# Shaping a minibinder for a Strongyloidea FBA domain-containing protein

The starting design is a 94-residue minibinder with four helices, set against an FBA domain-containing protein from Strongyloidea.

Target sequence: MIGLFSSIAKDLLKRGDACSNGPFYAEETIWFEVLKRCDGRTLNNVDQACQLFHRILQQPQFWIEKCEYDNVGIPPLSWRKFFRQKELNEPNEQGESSVAHSFDYKKIFYRRPYNRNLAIELDNTSTIKKLEKKGMHFQSQGDGIIVEHPPMFCSDEVPVCFATSYEWCHRFFEIDLEKAGVEGWVMDVIRPIITVRERCACREDCGAVYELKLQLLKRDENYDKNVILPRFPTQSRFWGQWEGGKSWETVEHVFSDYPCGMRKLAVMSRGKDSQFWAGHYGAKFGATEVIVTFPDNPRKLSAEDFPDEEKKLLGEPPNWHFRSLRVPVGIRGRLPARRGH

Starting binder: MFDEADRFKDREEYKRYLLEEVEAYRDELGDNADRVENFVQGLGKRDFPPEQRQRISRRFAEAALEKADKKPEGLTLFDIVEIFVRVVEEEEAR

A model of the two together, with the target as the first chain:
């Protein structure tokens, strides 16, 4: 198919010579608009088909507009403007190779990391076995953990959930944020907001205990239940017998001021009943959300916003503002480029 | 480079390769397979003036936008080939 398309495009376009000044220019604009309407698989194929399409698809602006056309979440304009100087390829005259602080909009289009639930969603076909194949892990005692469609003895606000039994039932998964498409420098410099939500409930007729444990981790770290850090929050709910039942609570945690080097999010949810009843009378939980978003306006940057390698090169930590400060061009290009006012 | 035609030293060899691609994708092309095959047979024989090529490109863009409005999943490569073939056929019939 690429060969057929390439041949057709070549026969119709035929030119890069000077005699095609007007028609050639208009045709590139038209092709830009047509390509915006193609699916991602087609775009990947035609990128290899001819030089014109390759040139169009190398433009960051194409992928910004493609994301907008497909309603793919991208960084807000305020953040895009702040880092846009790096696209001008202005390392200072000292010739320093710098950390490029520009968004990879093509990766954003294909991975869709922002304004989207990164957690595995439950549906009416979900089973423990299927969820294990998708990367969830279960460790349970008592009568174990099950999936309920719909939740028993709770409202149908949450159509599919986990139900626990009389001993701790654990559900665990890990999100690799970099594989999800959140770039490492974005995590280290911008620190986008990571919001975790989960719904939890208790049966009307039984007390229960629920816990959500989150760990925001470096690439080489693993979940460790025994470590206490500010980036390892715990959320708990307790219901006495006859205290719960007809509604679902929302448990939420927001990560916003985490250290550099964060690359993974571990999510552990667990529950049990408090009466030791045989069967699935323990806490219920589901509708798990993990969403990465940007704050509306860029924050002040400090030296702690940069990786340890960049900190060494910066020397004294600067106090950066978007309104009043552009990053100096002379600082080896390891910060966003600064321009005159 | 990205041009597959440059892998072949002979235009007739390239046409044969493209006809083999049509056969390989006949099921996906469906009712359009014979039209695409006939289009490939005419490659290199079409000599459109610049004004006519520009009209074809504009009509292609219009047809692509119309089809995209009916197709929320986006245009596929098969859609693009069908539209090209259709627009050229309509232009040749004028």
């Amino acid at each position: 198919m690429i060969g057929l398309f390439s041949s057709i495009a070549k026969d119709l376009l035929k030119r890069g010579d000077a005699c095609s000044n007007g028609p050639f220019y208009a045709e590139e604009t038209i092709w830009f608009e047509v390509l915006k309407r193609c699916d991602g698989r087609t775009l990947n194929n035609v990128d290899q088909a001819c030089q014109l399409f390759h040139r169009i698809l190398q433009q960051p602006q194409f992928w910004i507009e493609k994301c907008e056309y497909d309603n793919v979440g991208i960084p807000p304009l305020s953040w895009r403007k702040f880092f846009r100087q790096k696209e001008l390829n202005e390392p200072n005259e000292q010739g320093e190779s710098s950390v490029a602080h520009s968004f990879d909009y093509k990766k954003i289009f294909y991975r869709r990391p922002y304004n989207r639930n990164l957690a595995i969603e439950l549906d009416n076909t979900s089973t423990i076995k299927k969820l294990e194949k998708k990367g969830m892990h279960f460790q349970s005692q008592g009568d174990g953990i099950i999936v309920e469609h719909p939740p028993m003895f709770c409202s149908d606000e949450v159509p599919v959930c986990f139900a626990t039994s009389y001993e701790w039932c654990h559900r665990f998964f890990e999100i690799d944020l970099e594989k999800a498409g959140v770039e490492g420098w974005v995590m280290d410099v911008i620190r986008p907001i990571i919001t975790v939500r989960e719904r939890c409930a208790c049966r009307e007729d039984c007390g229960a205990v629920y816990e959500l444990k989150l760990q925001l981790l470096k690439r080489d770290e693993n979940y460790d239940k025994n470590v206490i850090l500010p980036r390892f929050p715990t959320q708990s709910r307790f219901w006495g017998q006859w205290e719960g039942g007809k509604s679902w609570e929302t448990v939420e945690h927001v990560f916003s001021d985490y250290p550099c080097g964060m690359r993974k999010l571990a999510v552990m949810s667990r529950g049990k009943d408090s009466q030791f009843w045989a069967g699935h009378y323990g806490a219920k939980f589901g509708a798990t959300e993990v969403i990465v978003t940007f704050p509306d306006n860029p924050r002040k940057l400090s030296a702690e916003d940069f990786p340890d390698e960049e900190k060494k090169l910066l020397g004294e930590p600067p106090n950066w503002h978007f309104r009043s400060l552009r990053v100096p061009v002379g600082i080896r290009g390891r910060l966003p480029a600064r321009r005159g006012h | 480079m990205f041009d597959e035609a440059d892998r072949f030293k002979d235009r007739e060899e390239y046409k044969r390769y493209l006809l083999e691609e049509v056969e390989a994708y006949r099921d996906e092309l469906g009712d359009n397979a014979d039209r695409v095959e006939n289009f490939v047979q005419g490659l290199g024989k079409r000599d459109f003036p610049p004004e006519q090529r520009q009209r074809i490109s504009r009509r292609f863009a219009e047809a692509a936008l119309e089809k995209a409005d009916k197709k929320p999943e986006g245009l596929t490569l098969f859609d693009i080939v069908e539209i090209f073939v259709r627009v050229v056929e309509e232009e040749e019939a004028r």

The binder's N-terminal loop lies beside target residues 48 to 51, and its first helix meets the target's own N-terminus. Helix 3 runs along target Ile30, Val34 and Arg37, while helix 4 covers target Phe5, Ile8 and Leu12.

Every structure here is modelled, and computation, not measurement, decides whether a swap strengthens, weakens or maintains binding. Each round starts from the best design so far, and all swaps are in the binder.

## The helices and their connecting loops

Problem 1. What happens with R58W and F60R in helix 3, plus L75K in the following loop?

Solution. The predicted effect is strongly negative, and the swaps are dropped. Binder Arg58 only grazed target Ile30, but Phe60 lay against target Trp31 and Val34, and Leu75 made backbone hydrogen bonds with target Arg37, Asp39 and Thr42. The variant has no reliable pose. Placing charged arginine on a hydrophobic patch is a plausible cause, though no swap is isolated.

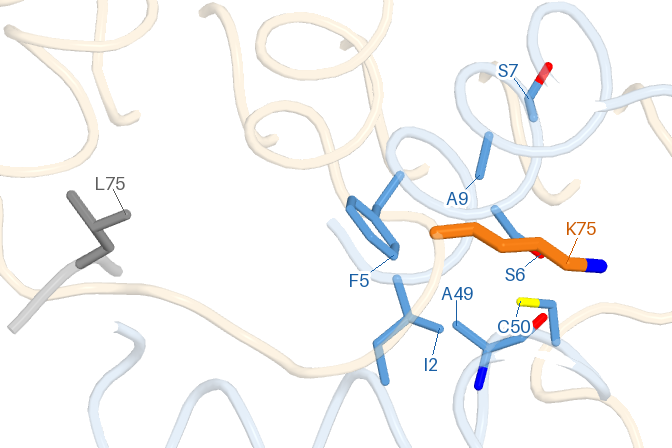
L75K, with the variant laid onto the earlier design's pose and target residues including Phe5, Ser6 and Ala49 drawn (old side chain gray, new orange, target blue). In every panel, a dashed line is a polar contact in that particular model; a bond that most other predictions lack is treated as absent in the text.

Problem 2. How does the design fare with L29K in helix 1, L43F in a loop and I80F in helix 4?

Solution. It ranks far worse and is set aside. Binder Leu29 had no consistent target contact, Leu43 touched target Asp11, and Ile80 rested against target Phe5. The new complex cannot be placed with confidence. A ring at 80 might crowd the interface, or lysine at 29 might disturb the binder's fold.

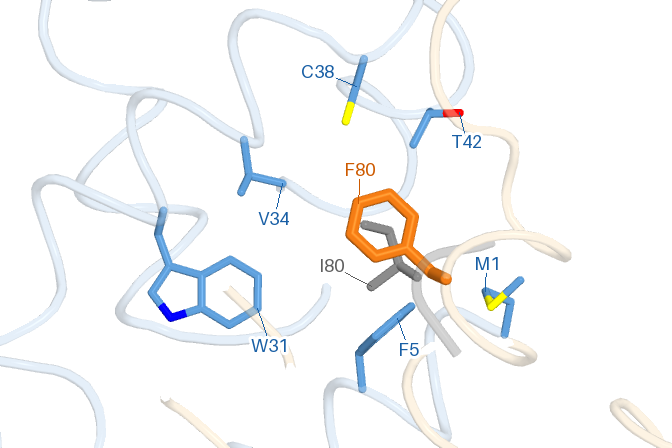
I80F among target Phe5, Trp31, Val34 and Cys38.

Problem 3. What follows from Y14F in helix 1 with the loop swap L43V?

Solution. The pair is predicted to be neutral and is not kept. Lacking a hydroxyl, binder Phe14 loses the hydrogen bond to the backbone of target Gly3 but still meets target Ser7. The shorter Val43 leaves target Asp11 and just brushes Ser7. Neither lost contact appears essential.

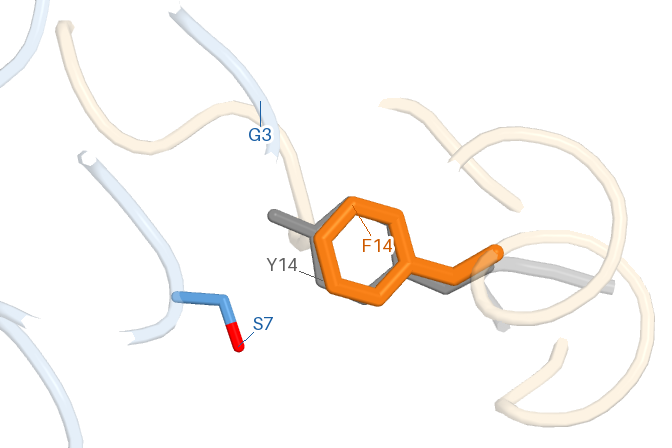
Y14F beside target Gly3 and Ser7.

## The N-terminal loop and other edges

Problem 4. What do E4I in the N-terminal loop and A64V in helix 3 do?

Solution. The modelled interaction gets stronger, and both swaps carry forward. Binder Glu4 hardly reached target Ile2 and Gly3, whereas Ile4 settles against both. Val64 keeps alanine's contact with target Val34 using a larger side chain. The loop also adjusts: binder Phe2 loosens from target residues 48 to 50, and Asp3 gains target Cys50. Both swaps add nonpolar surface facing nonpolar partners, so either could explain the gain.

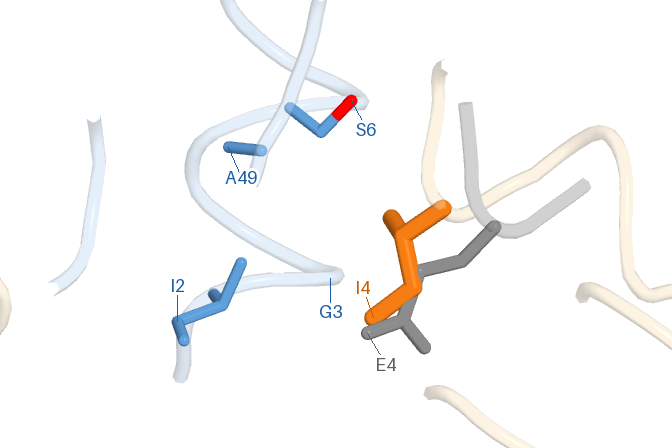
E4I near target Ile2, Gly3, Ser6 and Ala49.

Problem 5. Does I4M, at the same loop position, alter the result?

Solution. The design ranks about the same, so isoleucine stays. Binder Met4 trades target Ile2 and Gly3 for Ser6, while binder Phe2 returns to target Gln48 and Cys50. The loop seems to have more than one comparable way to sit.

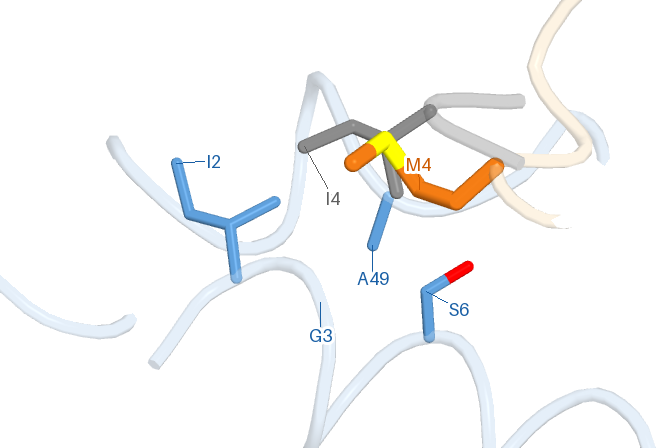
I4M with target Ile2, Gly3, Ser6 and Ala49.

Problem 6. What is the effect of Y14N in helix 1, D47Y in a loop and R53Y in helix 3?

Solution. The combination is predicted to be highly deleterious and is discarded. Binder Tyr14 contacted target Gly3 and Ser7, Asp47 formed a salt bridge with target Arg15, and Arg53 lightly touched target Arg15 and Glu27. No dependable pose remains. The swaps remove a ring that round 3 preserved, along with a charge pair, but their separate costs are unknown.

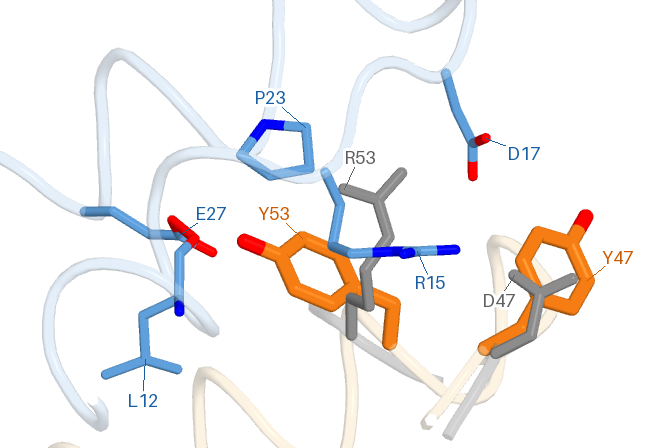
R53Y and D47Y, with the variant laid onto the earlier design's pose, near target Leu12, Arg15, Asp17 and Glu27.

Problem 7. How does M1F, at the binder's very tip, perform?

Solution. It is predicted to be harmless, with no gain, and is not adopted. Binder Met1 touched target Gln48, Gln51 and His54, with a backbone hydrogen bond to Gln51. Phe1 retains only the packing with Gln51 and His54. A new salt bridge between binder Asp6 and target Lys10 may compensate.

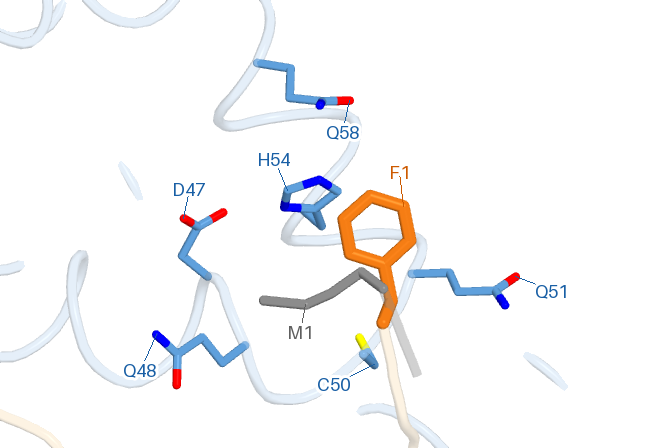
M1F beside target Gln48, Gln51 and His54.

Problem 8. What comes of D3M in the N-terminal loop together with F60M in helix 3?

Solution. The modelled interaction gets much weaker, and neither swap stays. Binder Asp3 paired its charge with target Lys10 and touched Cys50, while Phe60 spanned target Leu12, Trp31 and Val34. The variant's placement is uncertain. Methionine supplies neither a negative charge nor a broad, rigid ring, so either loss could matter.

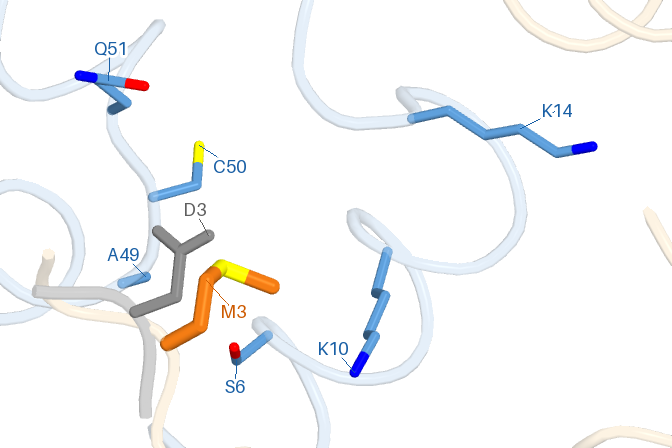
D3M near target Lys10, Cys50 and Gln51.

## Around the target helix bearing Trp31 and Arg37

Problem 9. How do F39H in helix 2 and the loop swap L75W compare with the best design so far?

Solution. They rank worse and are dropped. Binder His39 hydrogen-bonds to target Asp11, which phenylalanine scarcely touched. Trp75 lies against target Val34, Arg37 and Cys38, but loses the backbone hydrogen bonds that Leu75 made with Asp39 and Thr42. Binder Leu65 also leaves target Arg37. The bulky indole may shift the loop off its backbone pairing, although it is not tested alone.

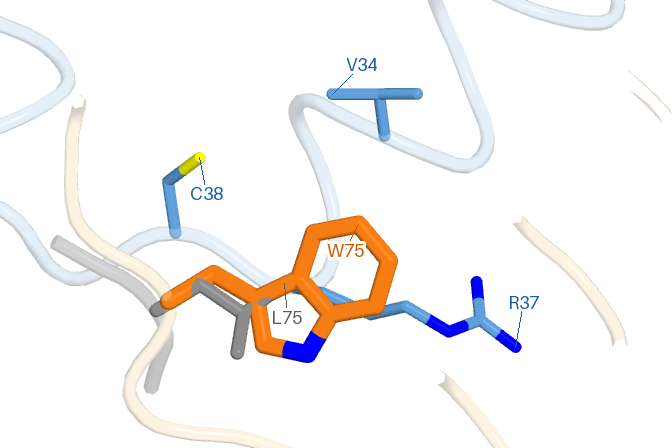
L75W against target Val34, Arg37 and Cys38.

Problem 10. What does L65F in helix 3 do by itself?

Solution. It is predicted to be beneficial and joins the best design so far. Binder Leu65 touched target Arg37, and Phe65 reaches both Arg37 and Glu33. These charged residues have nonpolar stems, which a flat ring probably covers better than leucine does.

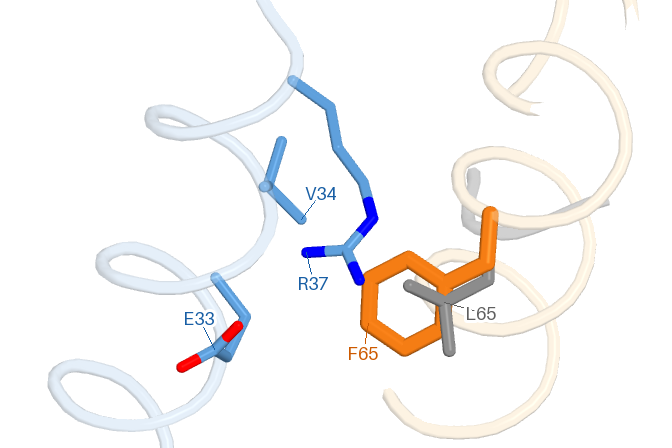
L65F with target Glu33, Val34 and Arg37.

Problem 11. What results from F2K in the N-terminal loop, F39H in helix 2 and S57M in helix 3?

Solution. The predicted effect is positive, and all three carry forward. Binder Ser57 only skimmed target Leu12, Glu27 and Ile30, whereas Met57 nestles against Leu12, Ile30 and Trp31. Positions 2 and 39 touch the target only lightly, before and after. A long, flexible side chain filling a hydrophobic patch is the likeliest explanation, but the swaps are not separated. The presence of His39 here also adds to the suspicion on Trp75 in round 9.

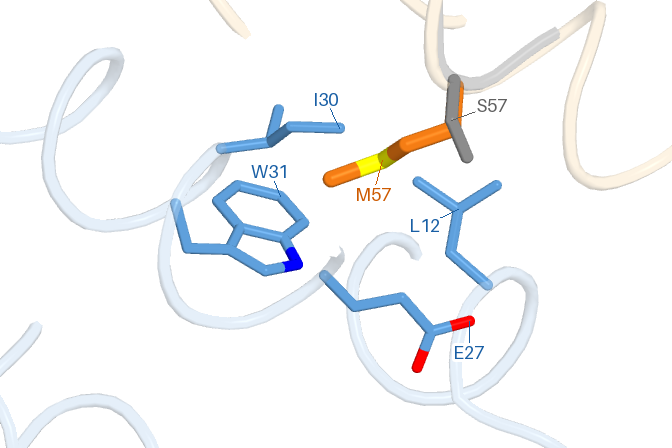
S57M among target Leu12, Glu27, Ile30 and Trp31.

## The polar rim near target Lys10 and Asp11

Problem 12. What happens when M1F and D3R in the N-terminal loop accompany E73Y in the loop after helix 3?

Solution. The set is predicted to be very harmful and is rejected. Binder Arg3 makes no lasting contact, giving up aspartate's salt bridge to target Lys10 and hydrogen bond to the Gln51 backbone. Phe1 touches target Ala49, Cys50 and Gln51, but the backbone hydrogen bonds of binder positions 1 and 4 disappear. Position 73 stays marginal beside target Asp39. Since M1F alone was neutral earlier, the charge reversal near Lys10 is the leading suspect.

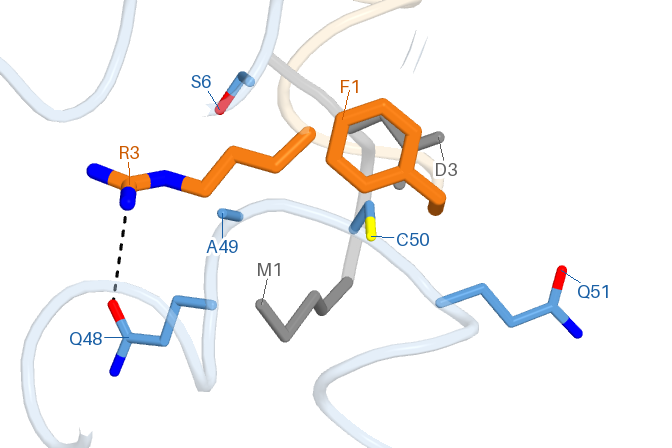
M1F and D3R, with the old binder laid onto the new pose, near target Gln48, Ala49, Cys50 and Gln51.

Problem 13. What about A5E in the N-terminal loop with Q54A in helix 3?

Solution. The modelled interaction is essentially unchanged, and the pair is left out. Binder Ala5 rested against target Lys10, but Glu5 hardly meets it, despite the opposite charge. Position 54 goes from no regular contact to grazing target Phe24. Elsewhere, binder Arg7 and Tyr14 gain hydrogen bonds to the target backbone, while Asp47 loses its salt bridge to target Lys14.

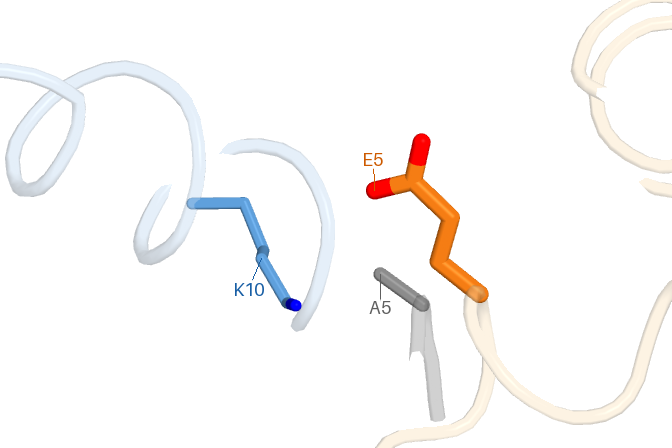
A5E next to target Lys10.

Problem 14. And what does A5E do alone?

Solution. Again the predicted effect is neutral, so alanine stays. Binder Glu5 remains at the fringe of target Lys10, and the same Arg7 and Tyr14 hydrogen bonds appear. This suggests that Q54A mattered little, and that a nearby opposite charge need not produce a salt bridge.

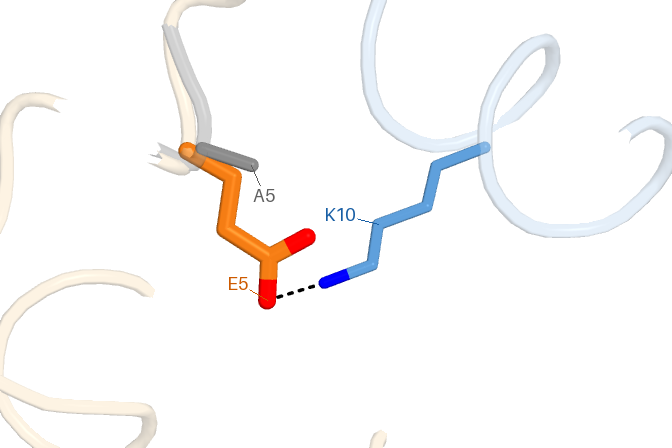
The lone A5E swap beside target Lys10.

Problem 15. How do the loop swap L43Y and R53L in helix 3 fare?

Solution. The variant ranks about level and is not retained. Binder Tyr43 meets target Asp11 more fully than leucine did. Leu53 barely reaches target Asp11 and Lys14, giving up arginine's salt bridge with Asp17 but also its like-charge approach to Lys14. These effects may cancel. Tolerance of tyrosine at 43 hints that the ring there was not the main trouble in round 2.

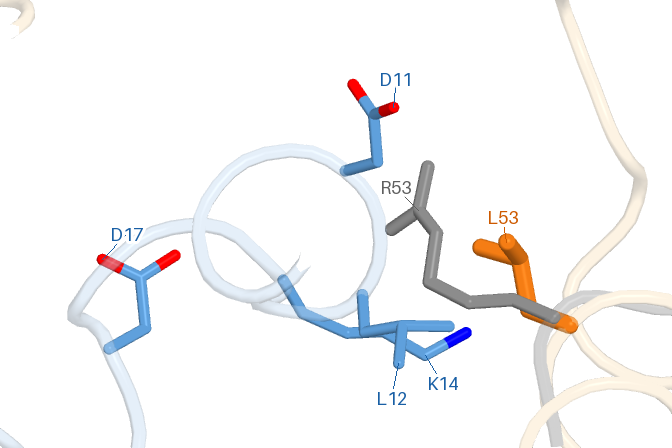
R53L near target Asp11, Leu12, Lys14 and Asp17.

Problem 16. What does H39Y in helix 2 do?

Solution. It is predicted to be neutral, and histidine stays. Binder Tyr39 hydrogen-bonds to target Asp11, which His39 only brushed, while binder Asp47 loses its salt bridge to target Lys14. Polar bonds at this rim may be worth little because water competes for the same groups.

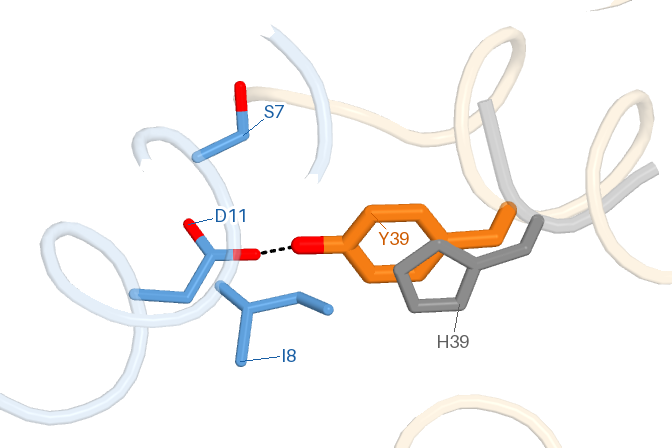
H39Y with target Ser7, Ile8 and Asp11.

## The resulting interface

The best design overall comes from round 11 and carries F2K, E4I, F39H, S57M, A64V and L65F. It ranks far better than the start, with a confidently predicted interface.

Final binder: MKDIADRFKDREEYKRYLLEEVEAYRDELGDNADRVENHVQGLGKRDFPPEQRQRIMRRFAEAVFEKADKKPEGLTLFDIVEIFVRVVEEEEAR

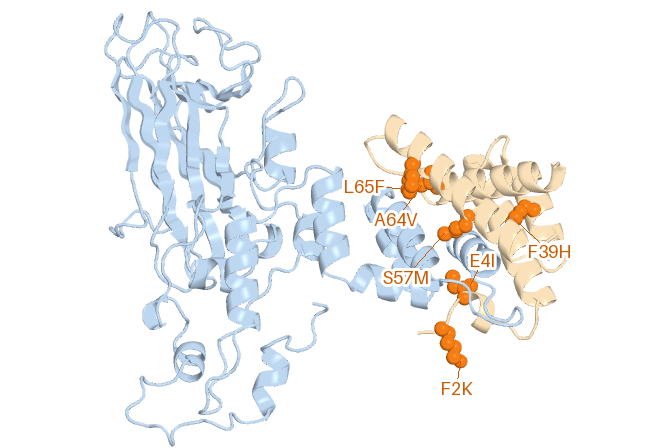
The whole final complex, with the target pale blue, the binder pale orange and side chains that differ from the start as orange spheres.

The predictions favor hydrophobic coverage of the target's first helix and of the helix bearing Trp31. Binder Met57, Phe60 and Val64 cover target Leu12, Ile30, Trp31 and Val34, while an aromatic ring at 65, the one improvement isolated, spans Glu33 and Arg37. Nonpolar Leu77, Ile80, Val81 and Phe84 cover target Met1, Phe5, Ile8 and Leu12.

Around that core, the predictions favor an acid at binder position 3 facing target Lys10, isoleucine or methionine at 4, an aromatic ring at 14, and leucine at 75 with its backbone hydrogen bonds intact. Binder positions 1, 5, 39, 43 and 53 tolerate some variation, and added polar bonds at the rim bring no clear predicted gain.

The changes to avoid are removing the charge at 3, replacing the ring at 14 or 60, putting lysine or tryptophan at 75, and enlarging 80. Each appeared only alongside other swaps, so these cautions remain inferences.